# Fitting a nanobody to the loops of CutB

A phenylalanine sat beside a proline in a loop of the target, offering a hydrophobic foothold among polar neighbors. The target was CutB, the medium chain of glyceraldehyde dehydrogenase from *Sulfolobus acidocaldarius*, and the binder was a nanobody. All structures and outcomes here were predicted by computer, and none was measured.

Target sequence: MYPPEFSYVRAESLQEALKFLEGNDNTRPLAGGQSLIPMLKLRVLSPDYILDINRLNELNYVKTSLNGVSIGALTRYHDILSNDIVKSKVPLMHHATRTIGDMQVRNMGTIGGAISNADPASDMPVVLTALNATIILSSASGSRSVKALDFFKGPFTTDTNKGELVTQIEVPVLDGYKTVYKKVVRRAGDYALASVALAIKLKGNEIEDIKLAYGGVHDKPFRAMEVEKNVIGKKLNDDLVKDIASKVSSQINPPSDHRGSSWYRREVVKVLTMKAFKEVA

Starting nanobody: QVQLVESGGGVVQPGRSLRLSCAASGFTFSDYYMGWYRQAPGKQRELVAWIYGSGGSTYYADSVKGRFTISRDNSKNTMYLQMNSLKPEDTAVYYCARGDWSLPDYFDYWGQGTQVTVSS

Predicted structure:
């Protein structure tokens, strides 16, 4: 099958890239080598231009800030996995990145490319939703901030407007939280059937705060906000965890496909939830 | 067995409207996102729109955005495509498809298609 016809353009600076996007409709930014190919196979995006932004080294960084960790959109998964700041300050992200199975995907994929693609089975959108990270969108006319809870709009769909590019992700540091990321795959290397990201702060055995998000089981990363609110102040025990698992399972909207049925995904979510809480208890 | 039966195609003048229907059977309809593809003569099939199982999330190709509306009625196992302000370039066979994002093509079953012809 022939790929669609398009023109390839390489940007040498961020301003050049943003100016090109402002002036040229139907342009798909290329960040890393692999995130665009699945969308071209769908033919839902038949761009006139592929804008290669891989040379924008100013978007490749991990640094601390007063409010957390700032990560440039072109930072590769490999670099995130090996980064000491991420390991120490954002262990949830480190754990999730470790679950990305293919070394070439980790070497070629970028955090900005992953969240712009917004695949429902992707790991990084789940992490960012659990942390409610801030996503910086830049255009030729300026920049704006969007919280992860508002950024992911559905499968392969984000809050990105015409002419905008994801340039930075800001992640809060959650001092005193225990975190875990778990997922179930049918086979090693497959997309997740379901995943869970949990960050919890305990005072003794009492839940002081909790962040709970799921991937692969809703049209976008599912943040269990109602369940989170209802369990603040309660003592963490096996009965509460079973109730959490049951409530989340009833609130998600998992698909059926070749990887698993909707029913099976609901059962996997229950098991993943119980395992995630056991690991942090 | 999975069956997808399209209806509602026809010959119309530019600027007019048509509504396509896809009757589904043989599976739990609400568990699957569904989509419409089209294929014009001499061209490859292209995705027109899709809709998630709950009916919340939708997607539209840029060429039809603002003119076409996808919807579903899970109680009737039926998906619809409302096509307004039709143009000659919308002329194609329109296919109903059942979604499976684990597959390279993201859809696993297809209907027979219904012809839409937009001509003066």
């Amino acid at each position: 099958m022939y790929p669609p016809e398009f023109s390839y353009v390489r940007a040498e600076s961020l301003q050049e890239a943003l100016k090109f996007l402002e002036g040229n409709d139907n342009t798909r930014p290329l960040a890393g080598g692999q995130s665009l190919i699945p969308m071209l196979k769908l033919r839902v995006l038949s761009p006139d231009y592929i804008l290669d932004i891989n040379r924008l080294n100013e978007l490749n960084y991990v640094k601390t800030s007063l409010n957390g960790v700032s990560i440039g959109a072109l930072t590769r998964y490999h670099d995130i996995l090996s980064n000491d700041i991420v390991k120490s300050k954002v262990p949830l992200m480190h754990h999730a990145t470790r679950t990305i199975g293919d070394m070439q995907v980790r070497n070629m994929g970028t955090i900005g490319g992953a969240i712009s693609n917004a695949d429902p089975a992707s790991d990084m959108p789940v992490v960012l939703t659990a942390l409610n990270a801030t996503i910086i969108l830049s255009s030729a006319s300026g920049s704006r901030s969007v919280k992860a809870l508002d950024f992911f709009k559905g499968p392969f769909t984000t809050d990105t407007n015409k002419g905008e590019l994801v340039t930075q992700i800001e992640v809060p540091v959650l001092d005193g939280y225990k975190t875990v990321y778990k997922k179930v795959v049918r086979r090693a290397g497959d997309y997740a059937l379901a995943s869970v990201a949990l960050a919890i702060k305990l005072k003794g055995n009492e839940i002081e705060d909790i962040k709970l998000a799921y991937g692969g089981v809703h049209d976008k990363p599912f943040r269990a906000m109602e369940v989170e609110k209802n369990v603040i102040g309660k003592k963490l025990n096996d009965d509460l965890v079973k109730d959490i698992a049951s409530k989340v399972s009833s609130q998600i909207n998992p698909p059926s496909d070749h990887r698993g049925s909707s029913w099976y995904r609901r059962e996997v979510v229950k098991v993943l939830t119980m395992k995630a809480f056991k690991e942090v208890a | 067995q999975v069956q997808l039966v399209e209806s509602g195609g026809g010959v119309v003048q530019p600027g007019r409207s048509l509504r396509l229907s896809c009757a589904a059977s043989g599976f739990t309809f609400s568990d699957y996102y569904m989509g419409w593809y089209r294929q014009a003569p001499g061209k490859q099939r292209e995705l027109v729109a899709w809709i998630y199982g709950s009916g919340g999330s939708t997607y539209y190709a840029d060429s039809v955005k603002g003119r076409f509306t996808i919807s579903r009625d899970n109680s009737k196992n039926t998906m619809y495509l409302q096509m307004n302000s039709l143009k000659p370039e919308d002329t194609a066979v329109y296919y109903c498809a059942r979604g499976d994002w684990s597959l390279p093509d993201y859809f696993d079953y297809w209907g027979q298609g219904t012809q839409v012809t937009v001509s003066s």

A script chose the substitutions, building each mutant on the best design so far, called the parent. Numbering runs sequentially along each chain and follows no antibody scheme.

## Around the target's P155 and P255

The first mutant was G53P+Y59W+W101L. In the binder's CDR2 loop, G53 had no stable partner and Y59 touched target V44, while W101 in CDR3 lay against target P120, P155 and F156. Predicted affinity fell slightly. The new proline reached target P255, W59 switched to L40, and L101 gave up P120. Binder L47 also left target V44, so lost packing may have outweighed the gains.

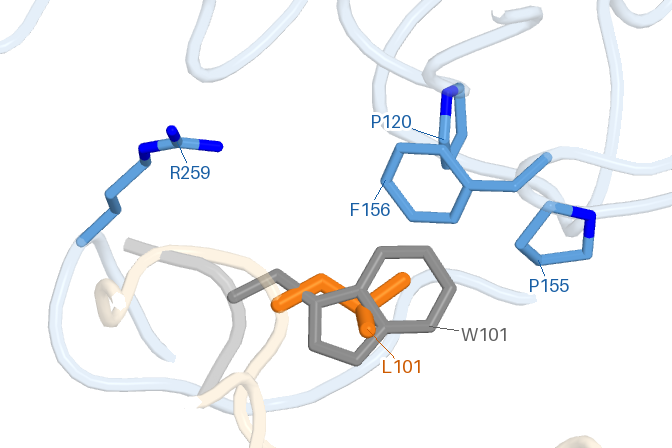
W101L beside target P120, P155, F156 and R259, with the old side chain gray, the new one orange and target residues blue. Here and below, any dashes link polar atoms that lie close in one sampled model; the text counts only contacts that most of the models share.

Y33A+G53P changed CDR1 and CDR2 residues that made no lasting target contact. It was predicted to be harmful, though with some doubt. P53 again met target P255, A33 found no partner, and binder W101 slipped off P120. The deleted ring may have supported nearby loops.

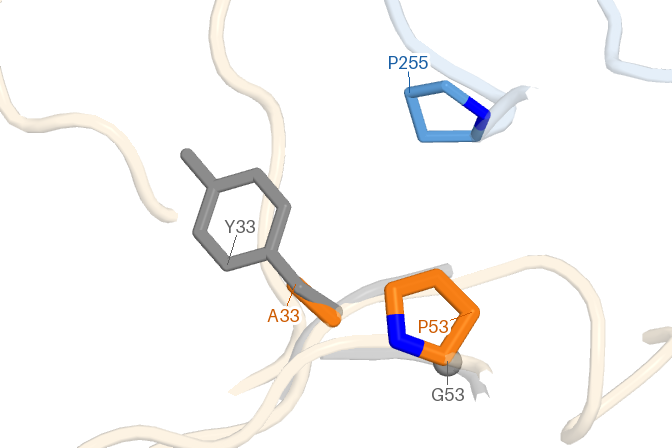
Y33A+G53P with target P255.

Y33H+G53P altered the same unengaged pair, this time placing a small polar ring at position 33. The modelled interaction got weaker. P53 rested on target P255 and H33 remained unengaged, so the contacts did not explain the decline.

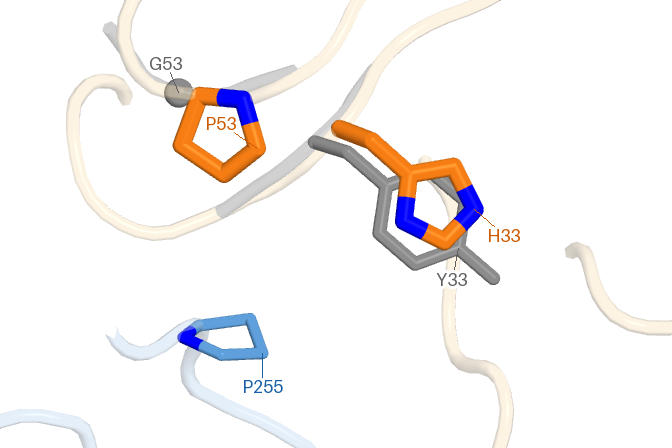
Y33H+G53P with target P255.

Y32K+Y52T+S54H replaced residues already at the interface. Binder Y32 touched target S256, and S54 touched N253. Binder Y52 nestled among P155, H218 and D219 while hydrogen bonding to the N253 backbone. Predicted affinity fell sharply, and the nanobody could no longer be placed reliably. Threonine cannot span the space a tyrosine fills, making Y52T a plausible cause, but it was never tested alone.

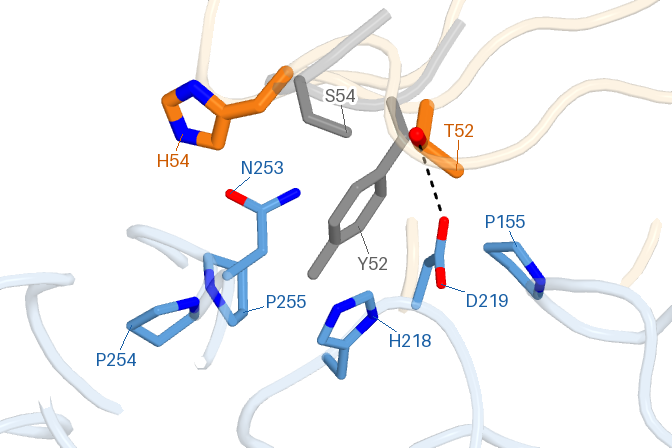
Y52T and S54H near target P155, H218, D219 and N253.

## The CDR3 surface and its neighbors

G53P+L103Y paired proline at the unengaged glycine with a change to the CDR3 leucine lying against target H258. It was predicted to diminish binding. Y103 still touched H258 and P53 reached P255, but binder Y59 lost target V44. The larger ring may have fitted less comfortably than leucine.

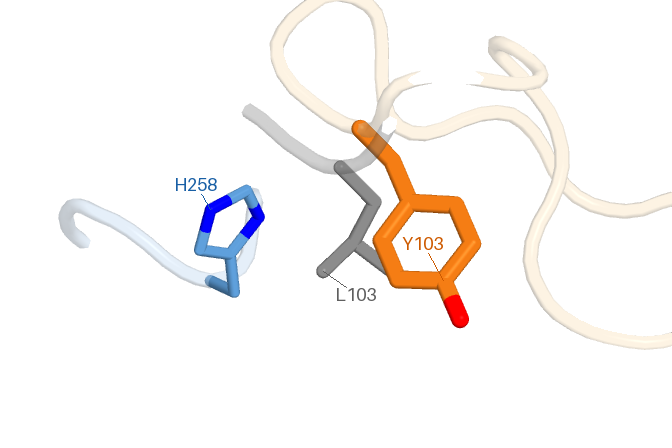
L103Y beside target H258.

Next came G53P+W101L+D105S+Y106W. In the parent, G53 had no steady partner, W101 covered target P120, P155 and F156, D105 grazed L42, and Y106 lay on P38 and L42. Predicted affinity rose slightly, and this mutant became the parent.

Binder W106 now met target V44 and F156, L101 held P155 and F156, P53 touched P255, and S105 brushed V44. Tryptophan's broad ring may have linked two hydrophobic patches, although its contribution could not be separated from the others.

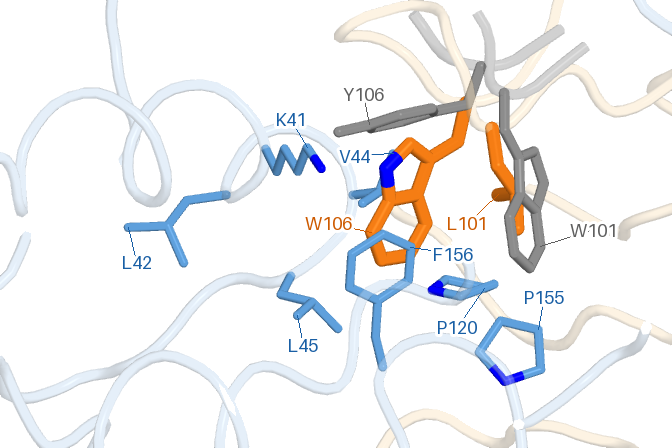
W101L and Y106W near target L42, V44, P120, P155 and F156.

W50Y+L101F+S105D changed binder W50, which lay on target P155, along with L101 on P155 and F156 and S105 at the edge of V44. It was predicted to be harmless, with no real gain, so the parent stayed. Y50 added a hydrogen bond to the P155 backbone, F101 kept leucine's partners, and D105 formed a salt bridge with target R43. The cost of stripping water from polar groups may have offset these bonds.

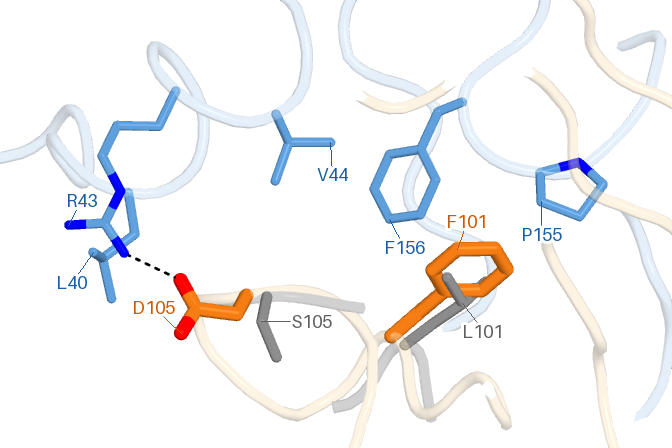
L101F and S105D near target R43, V44, P155 and F156.

Y33W+L101F+S105D repeated those CDR3 substitutions and enlarged Y33, which in this parent touched target P155 and P255. Predicted affinity hardly moved, and the parent was retained. W33 lost that packing, F101 held P155 and F156, and D105 only skimmed L42 and V44. The direct contacts of position 33 seemed dispensable.

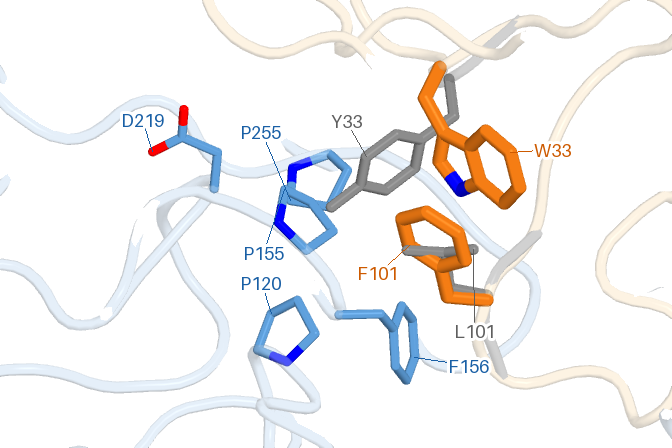
Y33W and L101F near target P155, F156 and P255.

## Along the target's N253 to S262

S54R replaced a CDR2 serine that only just reached target N253. The modelled interaction got stronger, and the substitution was carried forward. Arginine hydrogen bonded to target N253, S262 and the P254 backbone. Its reach and hydrogen bond donors probably outweighed any repulsion from nearby target R266.

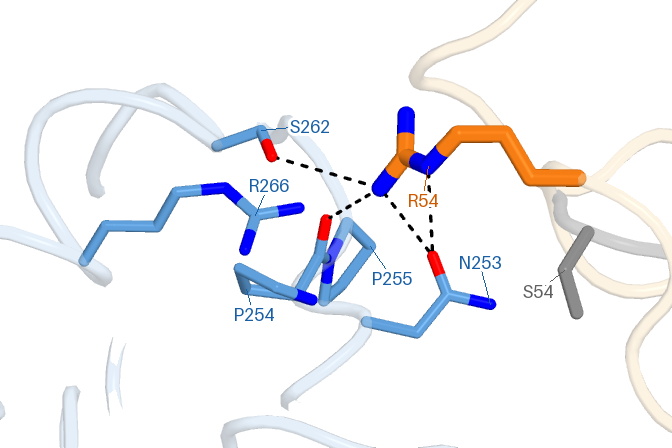
S54R with target N253, P254, P255, S262 and R266.

R54S+S102T+S105D removed that arginine from its network. It also changed binder S102, which bonded to target H258 and touched R259, and S105, which brushed L42 and V44. The combination was predicted to be harmful. S54 scarcely reached N253, whereas T102 kept serine's partners and added D257, and D105 remained peripheral. Given the preceding mutant, losing arginine was the likeliest cause.

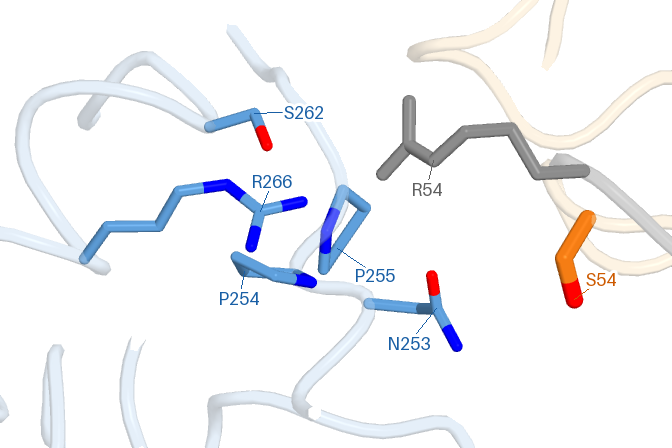
R54S with target N253, P254, P255, S262 and R266.

In D31E+L101F+S105D, the original CDR1 aspartate bonded to target S256 and touched S262. Binder L101 lay on P120, P155 and F156, while S105 grazed L42 and V44. Predicted binding was essentially unchanged, and the parent stayed. E31 preserved the S256 hydrogen bonds, F101 lost P120, and D105 made only glancing contact. The substitutions apparently conserved the chemistry that mattered.

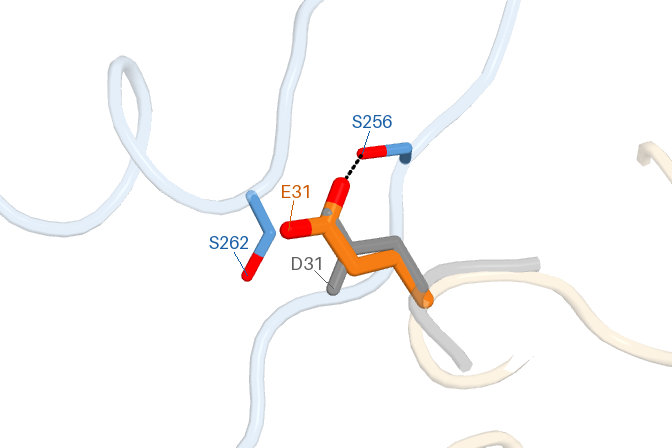
D31E beside target S256 and S262.

## Across the three binder loops

Y33F removed the hydroxyl from a tyrosine that by now had no stable target contact. It was predicted to be slightly helpful, and this mutant became the parent. F33 had no steady partner either, leaving the gain unexplained by contacts. A large, mostly nonpolar ring might support the binder's loops, which would fit the alanine, histidine and tryptophan mutants too.

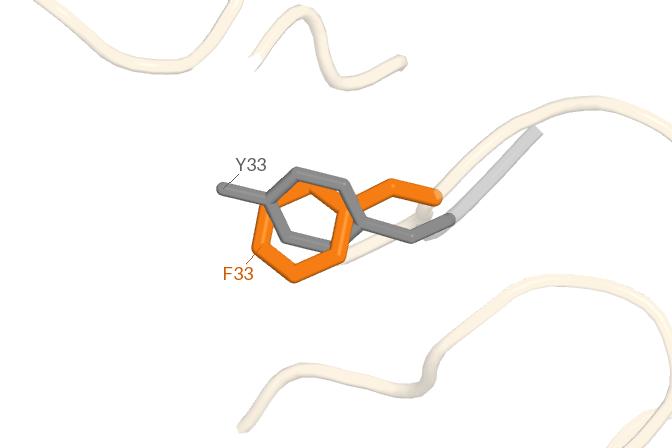
Y33F, with no target residue close enough to draw.

W50F+D100N altered the binder tryptophan on target P155 and the CDR3 aspartate that bonded to both the side chain and backbone of target H258, close to negatively charged D257. Predicted affinity fell. F50 kept P155, and N100 removed the like-charge pairing but lost the backbone bond. Binder S102 also lost its bond to H258, and L101 left P155. Either weaker anchoring at H258 or the smaller ring could have been responsible.

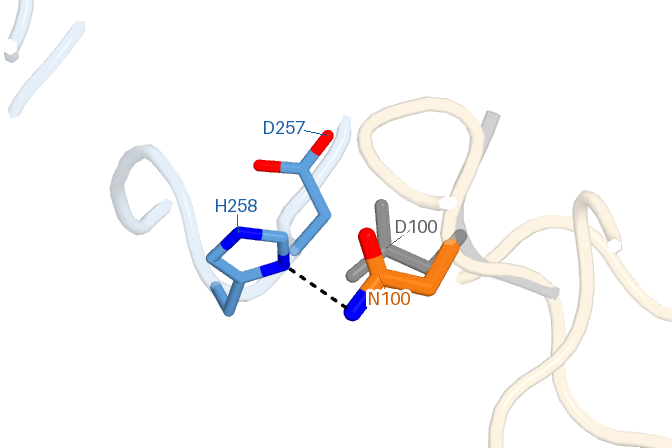
D100N beside target D257 and H258.

G56H added a side chain to a CDR2 glycine that grazed target D219. It was predicted to diminish binding. H56 gained a hydrogen bond to target N253, but binder D31 lost one to S256 and R54 lost its bond to the P254 backbone. Glycine's small size or flexibility may have let the surrounding residues settle into place.

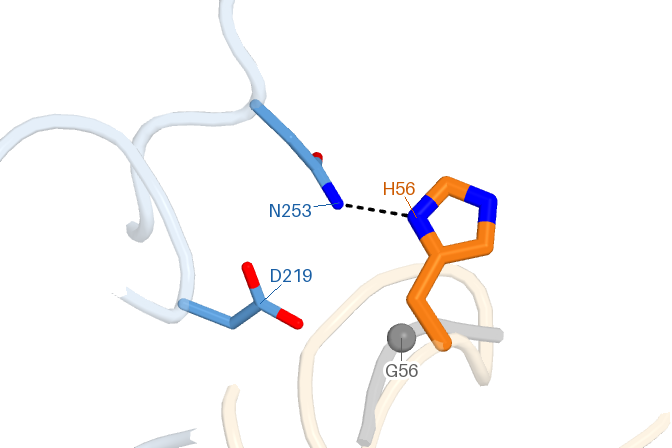
G56H near target D219 and N253.

## The whole interface

The best design carried Y33F+G53P+S54R+W101L+D105S+Y106W. Its predicted binding was far stronger than the starting nanobody's, and its interface was modelled with confidence.

Final sequence: QVQLVESGGGVVQPGRSLRLSCAASGFTFSDYFMGWYRQAPGKQRELVAWIYPRGGSTYYADSVKGRFTISRDNSKNTMYLQMNSLKPEDTAVYYCARGDLSLPSWFDYWGQGTQVTVSS

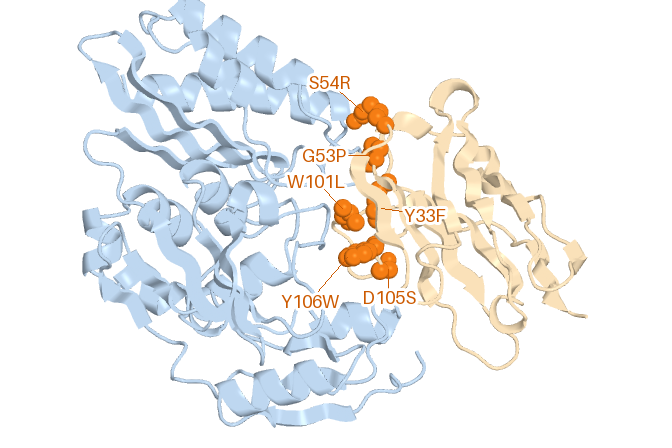
The final complex, with the target pale blue, the binder pale orange and side chains that differ from the start as orange spheres.

The predictions favored hydrophobic cover over target P155 and F156, supplied by binder W50, Y52, L101 and W106, with phenylalanine apparently tolerated at 101. Along the target's polar stretch, they favored hydrogen bonding side chains: an acid at binder position 31 for S256, aspartate at 100 and serine at 102 for H258, and, most clearly, arginine at 54 for N253, P254 and S262. Phenylalanine was slightly preferred to tyrosine at binder position 33. Proline at 53 reliably met target P255 but was never tested alone.

The predictions argued against histidine in place of binder G56 and, from combined substitutions only, against shrinking Y52 or the ring at 33, enlarging L103, or pairing W50F with D100N. A new hydrogen bond or salt bridge did not guarantee higher predicted affinity, so each had to be weighed against the contacts it disturbed.